# Editing a minibinder against a cyclic nucleotide-binding protein

The target is a cyclic nucleotide-binding protein from Beijerinckiaceae.

Target sequence: MVPPPPPDTARFSLFGLLDAADSAALAPLLRRRRFDAGRLVFQRNDPADEVLLVTAGQLRISVCSVEGRELAFRIAVPGDTIGEIGVLDNRRRSADVTALCASEAFALGRADLNQLLISRPPMAMGVIQFLCGRLRDTSEQLETLALQRVEARLARLLLRLLTAGGPVCGEMQLTLQITQSEIGGLIGASRPKVNVAFGVLEEHGAIRRCGKTLVCRLQVLSRIAETADA

Starting binder: QKSASFSINLKALGLGLSMSDLKSLEVDLKVEGNKLTVDTKIKIGKYTIEVTGIFKFPEPLSKNVDIEATFDIENQILKVKVTEKPKHQ

Structure prediction before any mutation:
């Protein structure tokens, strides 16, 4: 039997950079988890018994309103950490997690995590810095939602999606099958508000809709994204 | 040396791309005088993403160009870069 490859514990965001001794202490505590594409891994308010350290694939972490509308999300990729909050603070899951494609992770149980943090101060410091990073990311998302009009948030989304370098790149054509409801989840707006925002961008000449293709004028989008802070 | 590039940030769409999805990547280009058109198509789960960049240079381009497509799996950024090859030493 060929043994499974050893985990690459030095690269997980939860702990930062681990020395050889800490990596050796972590490795035997990890259990493999596999998720098929589309799998709901856990939901908000489920018991939080373990942290997931992503090794392959992509997972969507989302928070929804009581009405089921997605308010915020992020994507976890290899090296990222999922489900740490409820484990660390001894509460239930704080978000929904869905595998976007076939994915793998190492699971680390609550009891084992707590013992590592007590016995290995460098690992505990790594977790603190990881949580500070989470707090900064969340604060930036809140600032965006609080300060920007929906059409500016849509313009920023398109500018984040598409960047270009070279002489006189004024237009890019984008074709994708993403719904206005899904866009609403990305920019924190209802579907009707997203639809109005698309109309505003068209009216300003920032975009043009041709069937399923969106013709984007990046300079105009940038102007709208910058001038929305009123 | 003339070049043009663009990037597609898949995290901005809430999408995740696996290494197997990269097999569907198609990049086509067309040079028409001073105009370079670069078409990129990739399939991710149920989504097909097509991005067309249109670049106009102050001088005509050689039809002899290099295409480089790279994917940063950690940041989920697909970058396509086109560079005009030197004609002679």
């Amino acid at each position: 039997m060929v043994p499974p490859p050893p985990p690459d514990t030095a690269r997980f965001s939860l702990f930062g950079l681990l020395d050889a001794a800490d990596s050796a202490a972590l490795a035997p505590l990890l259990r493999r988890r596999r998720f098929d594409a589309g799998r709901l891994v856990f939901q908000r308010n489920d018991p939080a018994d373990e942290v997931l350290l992503v090794t392959a694939g992509q997972l969507r972490i989302s928070v929804c309103s009581v009405e089921g509308r997605e308010l915020a999300f992020r994507i976890a990729v290899p090296g990222d950490t999922i489900g740490e909050i409820g484990v660390l603070d001894n509460r239930r899951r704080s978000a929904d997690v869905t595998a976007l494609c076939a994915s793998e992770a190492f699971a680390l149980g609550r009891a084992d995590l707590n013992q590592l943090l007590i016995s290995r101060p460098p690992m505990a410091m790594g977790v603190i810095q990881f949580l500070c990073g989470r707090l900064r990311d969340t604060s930036e998302q809140l600032e965006t939602l609080a300060l920007q009009r929906v059409e500016a948030r849509l313009a920023r989304l398109l500018l984040r999606l598409l960047t270009a370098g070279g002489p006189v790149c004024g237009e890019m054509q984008l074709t994708l099958q993403i719904t206005q409801s899904e866009i609403g989840g990305l920019i924190g707006a209802s579907r009707p508000k997203v639809n109005v925002a698309f109309g505003v961008l068209e009216e300003h000449g920032a975009i043009r809709r041709c069937g399923k293709t969106l013709v984007c004028r990046l300079q105009v989008l940038s102007r709208i994204a910058e001038t929305a802070d009123a | 040396q003339k070049s043009a590039s663009f990037s597609i940030n898949l995290k901005a769409l809430g999408l995740g791309l696996s290494m197997s999805d990269l097999k569907s990547l198609e990049v086509d280009l067309k040079v028409e005088g001073n105009k370079l058109t670069v078409d990129t198509k990739i399939k991710i789960g149920k989504y097909t993403i097509e991005v067309t960049g249109i670049f106009k240079f102050p001088e005509p381009l050689s039809k002899n160009v290099d295409i480089e497509a790279t994917f940063d799996i950690e940041n989920q950024i697909l970058k396509v870069k086109v560079t005009e090859k030197p004609k002679h030493q």

Every structure here, and every gain, loss or lack of change, is computed rather than measured.

## Step 1

Q: What do A12N and E50D do to the starting binder?

A: A large loss is predicted, with no reliable pose. Binder Ala12, in a loop, originally rests on the target's helical Arg160 and Leu161, while Glu50, in strand 4, shares a backbone hydrogen bond with target Thr175. Polar asparagine may suit the leucine poorly, or aspartate may weaken the strand. The starting binder remains the template.

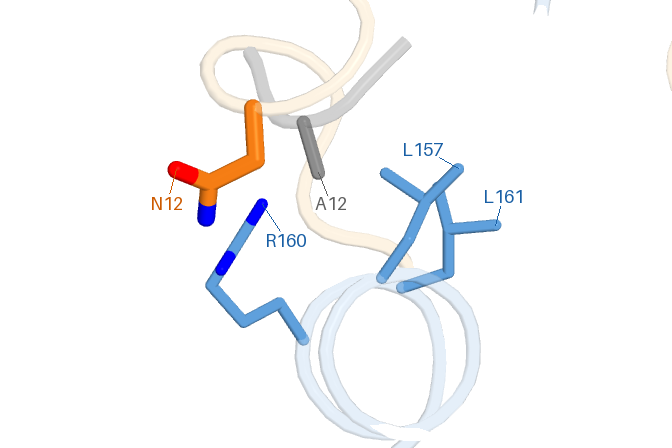
A12N near target Leu157, Arg160 and Leu161, with the old side chain gray, the new one orange and target residues blue. Only one of the repeated predictions is pictured each time, with dashes for its possible hydrogen bonds; the text goes by what most predictions agree on, which may be fewer bonds.

## Step 2

Q: How do S18P and G53P fare?

A: They are expected to help, and become part of the template. In binder strand 4, Gly53 only grazes the target, whereas Pro53 packs against target Met172, plausibly a good nonpolar match. Loop residue Pro18 has no lasting contact.

Binder Ala4, Phe55 and Lys56 gain contacts with target Pro167, Ala164 and Val168, respectively, while binder Ala12, Leu17 and Tyr47 lose those with target Leu161, Gln58 and Ile178. Neither proline can be credited alone.

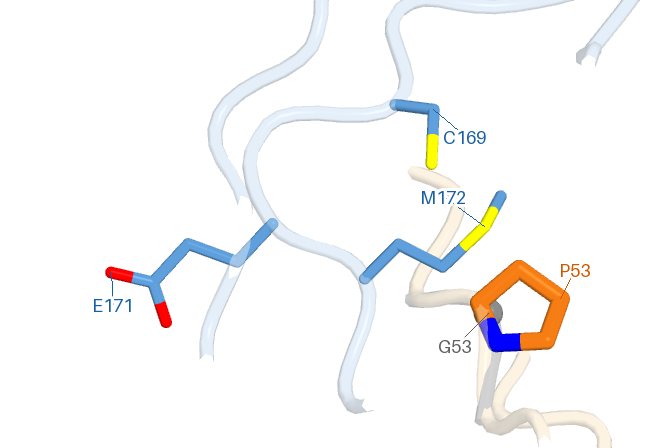
G53P beside target Cys169, Glu171 and Met172.

## Step 3

Q: What follows from T52V, K56E and I77T?

A: The predicted effect is positive, and all three are carried forward. Binder Val52 keeps threonine's backbone bond to target Gln173 and adds packing there, perhaps helped by valine's strand preference. Binder Glu56 preserves the backbone bond to target Val168, position 77 stays out of contact, and Ala12 regains target Leu161.

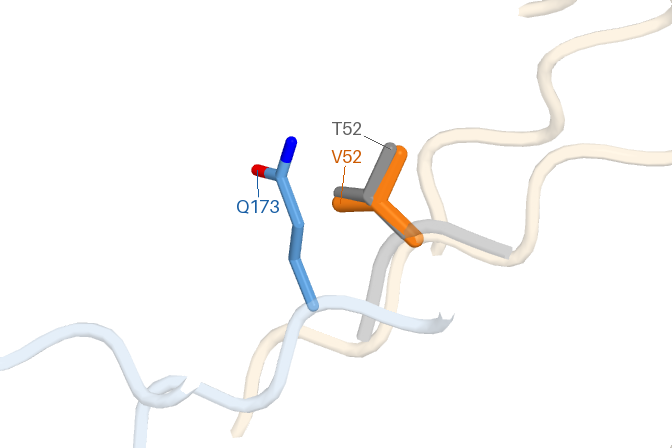
T52V beside target Gln173.

## Step 4

Q: What happens with S7R, L13F, Y47K and V51P?

A: They are expected to hurt badly, and the pose becomes uncertain. In the template, Ser7 hydrogen-bonds to target Thr163, Leu13 contacts target Leu161 and Leu176, Tyr47 brushes target Gln177, and Val51 meets target Leu162 and Met172. Bulkier replacements could crowd these sites, and proline could distort strand 4 at this position.

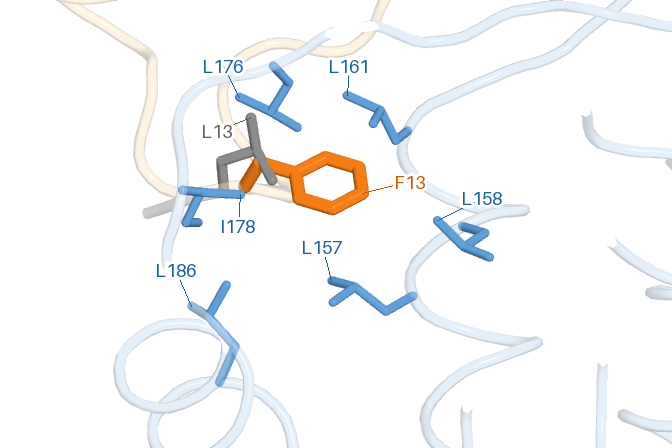
L13F overlaid on the template's pose, near target Leu161, Leu176 and Ile178.

## Step 5

Q: How does the template respond to F6M, E26K and T48E?

A: The edits are predicted to be harmless but bring no gain, so the template stays. In binder strand 1, Phe6 packs against target Ala164, which Met6 merely skims, and Ser7 keeps only its backbone bond to target Thr163. Binder position 26 remains out of contact and 48 marginal. The ring at position 6 appears dispensable.

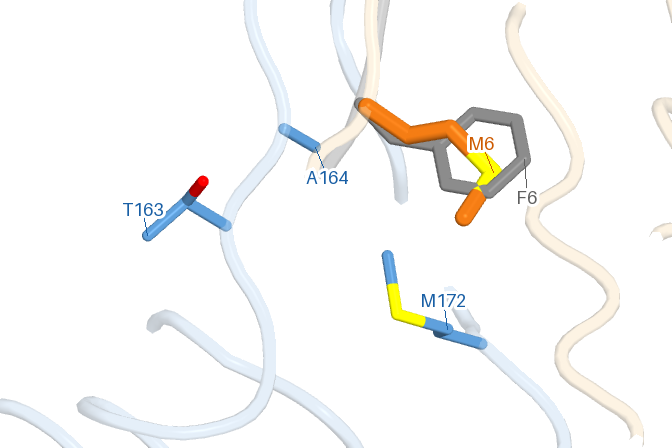
F6M near target Thr163, Ala164 and Met172.

## Step 6

Q: What is the effect of L13D with F55A?

A: A large predicted loss, without a dependable pose. Binder Leu13 had covered target Leu161 and Leu176, and Phe55 target Pro167 and Cys169. Aspartate brings charge to a greasy patch and alanine removes a ring, so either could be responsible.

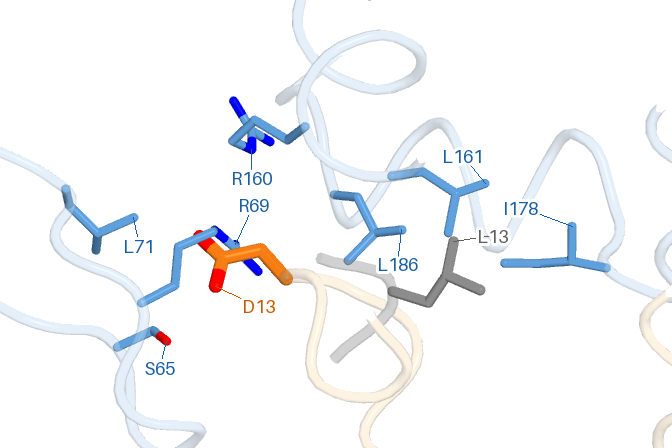
L13D overlaid on the template's pose, near target Arg160, Leu161 and Ile178.

## Step 7

Q: Where do A12M, K46Q and F57L lead?

A: They are predicted to be very harmful, and no pose is trustworthy. Methionine may be too long for binder Ala12's place against target Arg160 and Leu161. Leucine may also replace binder Phe57 poorly against target Pro167, since aromatic rings stack well on proline. Binder Lys46 had no stable contact.

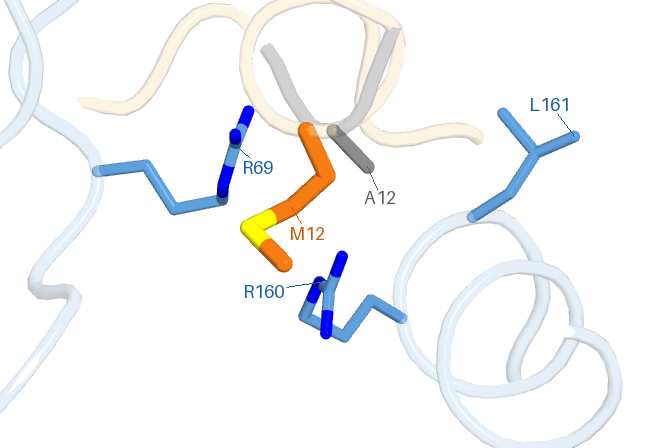
A12M overlaid on the template's pose, near target Arg69, Arg160 and Leu161.

## Step 8

Q: What comes of V51L, V52E and F57W?

A: The predicted effect is strongly negative, with the pose unresolved. The template's Val51 sits against target Leu162 and Met172, Val52 against target Gln173, and Phe57 against target Pro167. Losing both strand-favoring valines may loosen the pairing, or tryptophan may be too bulky.

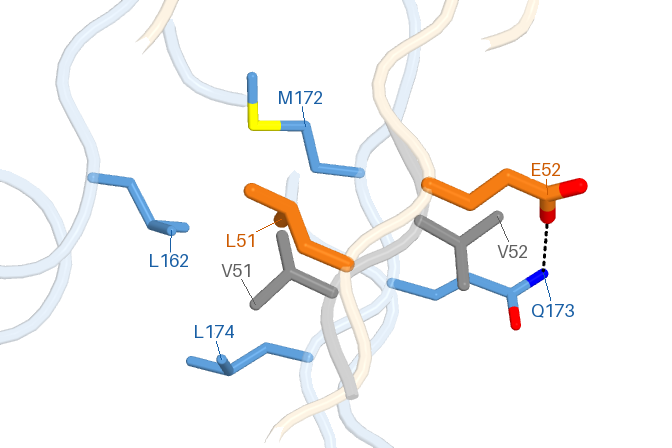
V51L and V52E near target Leu162, Met172, Gln173 and Leu174.

## Step 9

Q: How do A4R and E56Q perform?

A: They are expected to hurt considerably, leaving no credible pose. Binder Ala4 had nestled against target Pro167, where long, charged arginine may not fit. Binder Glu56 bonds to target Val168 through its backbone, as lysine did, making E56Q the less obvious suspect.

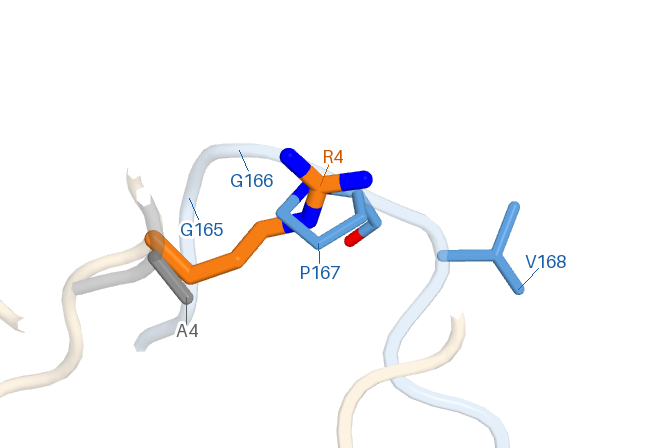
A4R overlaid on the template's pose, near target Gly165, Gly166, Pro167 and Val168.

## Step 10

Q: What changes with A12L and I54V?

A: A large loss is predicted. Binder Leu12 keeps target Arg160 but loses Leu161, while binder Asn9 and Leu13 stop packing on target Leu161 and Leu176, respectively. The larger side chain may displace the loop. In strand 4, Val54 retains isoleucine's backbone bond to target Glu171 but loses that to Gly170.

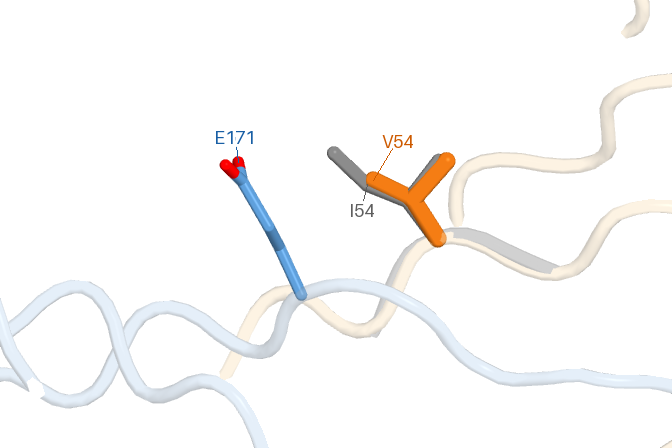
I54V beside target Glu171.

## Step 11

Q: What do G14N, G16E, M19E and N34K bring?

A: These loop edits are predicted to be helpful, and they enter the template. Binder Asn14 grazes target Leu186, just as glycine did, and the other positions have no persistent target contact before or after. The contacts do not explain the gain.

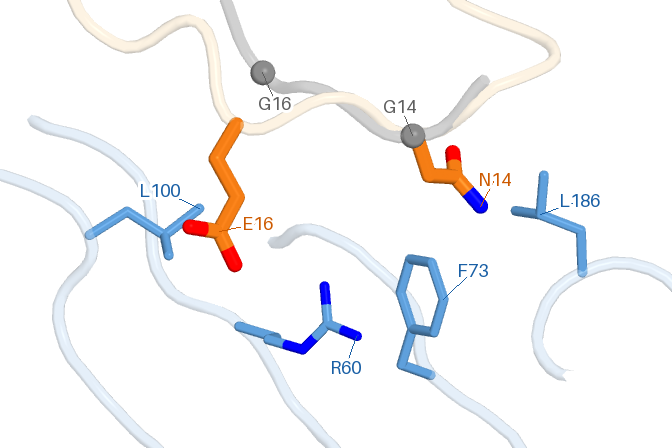
G14N and G16E with target Arg60, Phe73, Leu100 and Leu186.

## Step 12

Q: What results from S7I, P53W and F55H?

A: A steep predicted loss, with no convincing pose. Isoleucine lacks the hydroxyl binder Ser7 offers target Thr163, and tryptophan is far larger than Pro53 on target Met172. Histidine is more polar than binder Phe55, which covers target Ala164, Pro167 and Cys169. Any of these could matter.

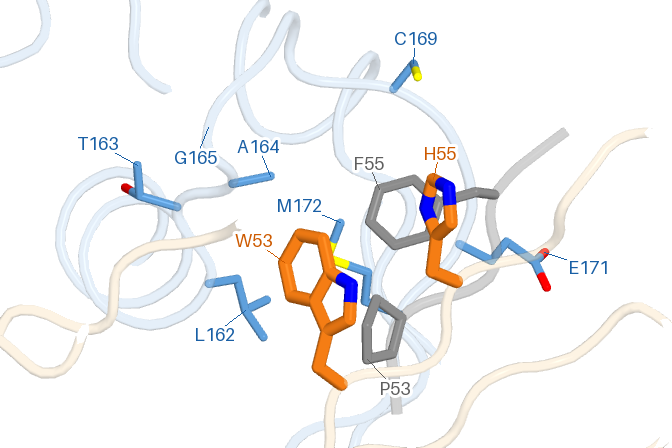
P53W and F55H near target Ala164, Cys169 and Met172.

## Step 13

Q: How do P18W, P53W and F57V compare with the template?

A: They are expected to hurt greatly. Binder Trp53 reaches beyond target Met172 to Ala164 and Val168, but Val57 gives up phenylalanine's packing on target Pro167. Binder Ala4 also loses that proline, and Val51 loses target Met172, although binder Phe6 gains it. Binder Trp18 makes no lasting contact. The wider reach apparently cannot offset the disruption.

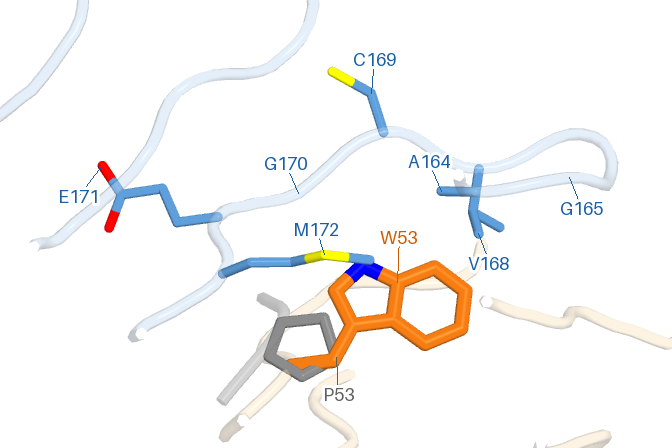
P53W near target Ala164, Val168 and Met172.

## Step 14

Q: What about L10F and F55D?

A: The predicted effect is heavily negative, and the pose is in doubt. Binder Leu10 only brushed target Leu161. The likelier cause is Asp55, which replaces the binder's ring on target Ala164, Pro167 and Cys169 with a short, charged group.

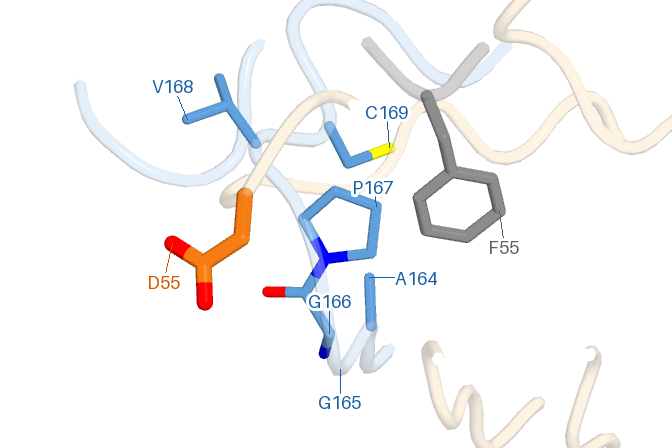
F55D overlaid on the template's pose, near target Ala164, Pro167 and Cys169.

## Step 15

Q: How do L10Y and A12V turn out?

A: The predicted effect is about neutral, and the template is unchanged. Binder Val12 keeps alanine's contacts with target Arg160 and Leu161 and adds Leu157, while Tyr10 has no firm contact. Binder Leu13 trades target Leu176 for Ile178, and Phe6 replaces Val51 against target Leu162. Compact valine seems to fit where longer residues may not.

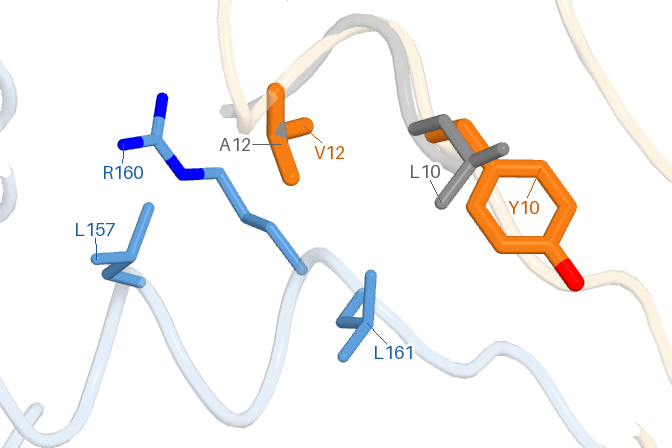
A12V and L10Y near target Leu157, Arg160 and Leu161.

## Step 16

Q: What is the outcome of L10A, L13N, P53V and E56Q?

A: They are predicted to be very harmful, with no reliable pose. Polar asparagine plausibly cannot replace binder Leu13 against target Leu161 and Leu176. However, the other edits also alter binder residues that meet target Leu161, Met172 and Val168, so the cause stays open.

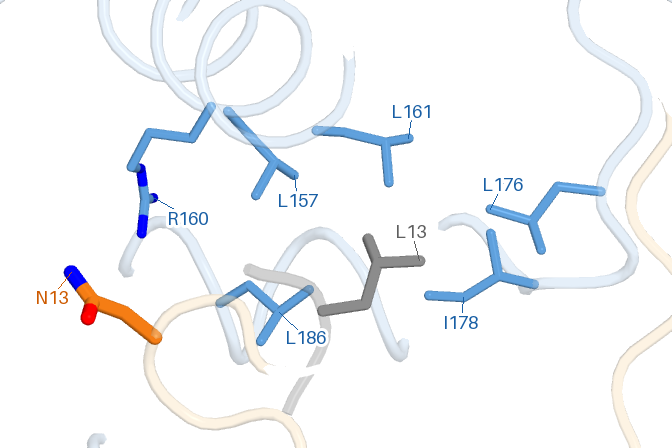
L13N overlaid on the template's pose, near target Leu161, Leu176 and Ile178.

## Step 17

Q: What do S5H, S7Q and I8W do in strand 1?

A: A large loss is predicted, and the binder cannot be placed with confidence. Its Ser5 and Ser7 had paired with target Gly165 and Thr163, while Ile8 skimmed target Leu161. Larger side chains may obstruct this close backbone approach.

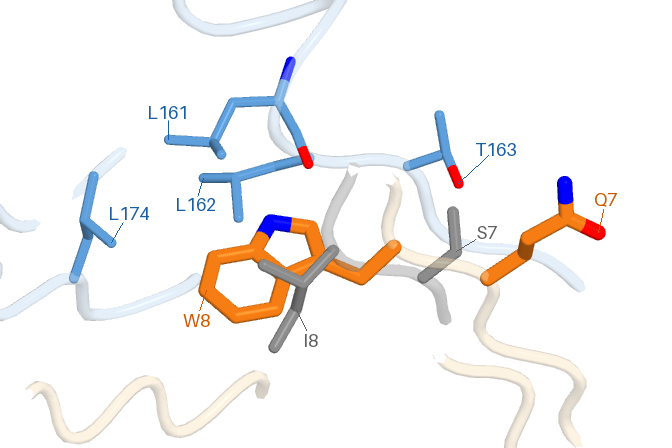
S7Q and I8W overlaid on the template's pose, near target Leu161, Leu162 and Thr163.

## Step 18

Q: How does I54V fare together with F55Y?

A: The pair is expected to hurt substantially. Binder Val54 again lacks the backbone bond to target Gly170. Tyr55 keeps target Pro167 and Cys169 but loses Ala164, perhaps because of its added hydroxyl, and binder Ala4 leaves Pro167.

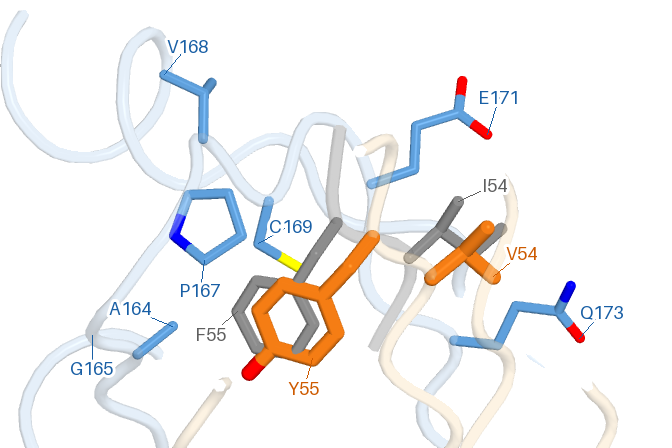
F55Y and I54V near target Ala164, Pro167, Cys169 and Glu171.

## The best design and what the target wants

The template from step 11 is best overall, with a confidently modelled interface and a large predicted gain over the start. It carries G14N, G16E, S18P, M19E, N34K, T52V, G53P, K56E and I77T.

Final binder: QKSASFSINLKALNLELPESDLKSLEVDLKVEGKKLTVDTKIKIGKYTIEVVPIFEFPEPLSKNVDIEATFDIENQTLKVKVTEKPKHQ

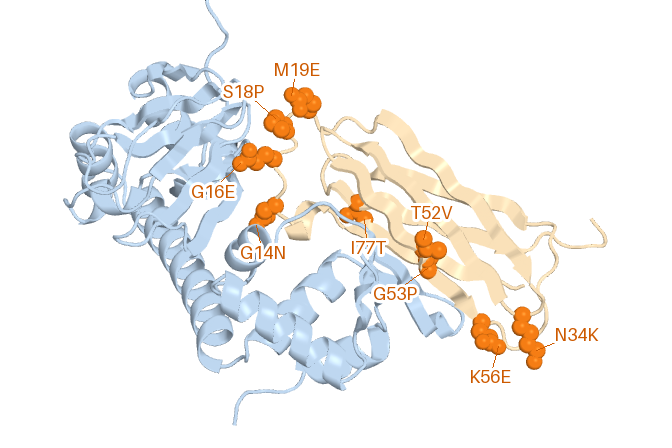
The final complex, with the target pale blue, the binder pale orange and side chains that differ from the start as orange spheres.

The predictions favor backbone pairing along two edges: binder Ser5, Ser7 and Asn9 with target Gly165, Thr163 and Leu161, and binder Glu50, Val52, Ile54 and Glu56 with the target strand from Thr175 back to Val168.

They also favor closely fitted nonpolar side chains. Binder Ala4, Phe55 and Phe57 gather around target Pro167, Val51 and Pro53 meet target Met172, and Leu13 and Ile49 cover target Leu176. Against the target helix, binder position 12 appears to need something compact, such as alanine or valine.

Because edits came in groups, the warnings are inferences. The predictions argue against bulk at binder positions 4, 7, 12 and 53, polar residues at 13 and 55, valine at 54, and replacing either Phe55 or Phe57.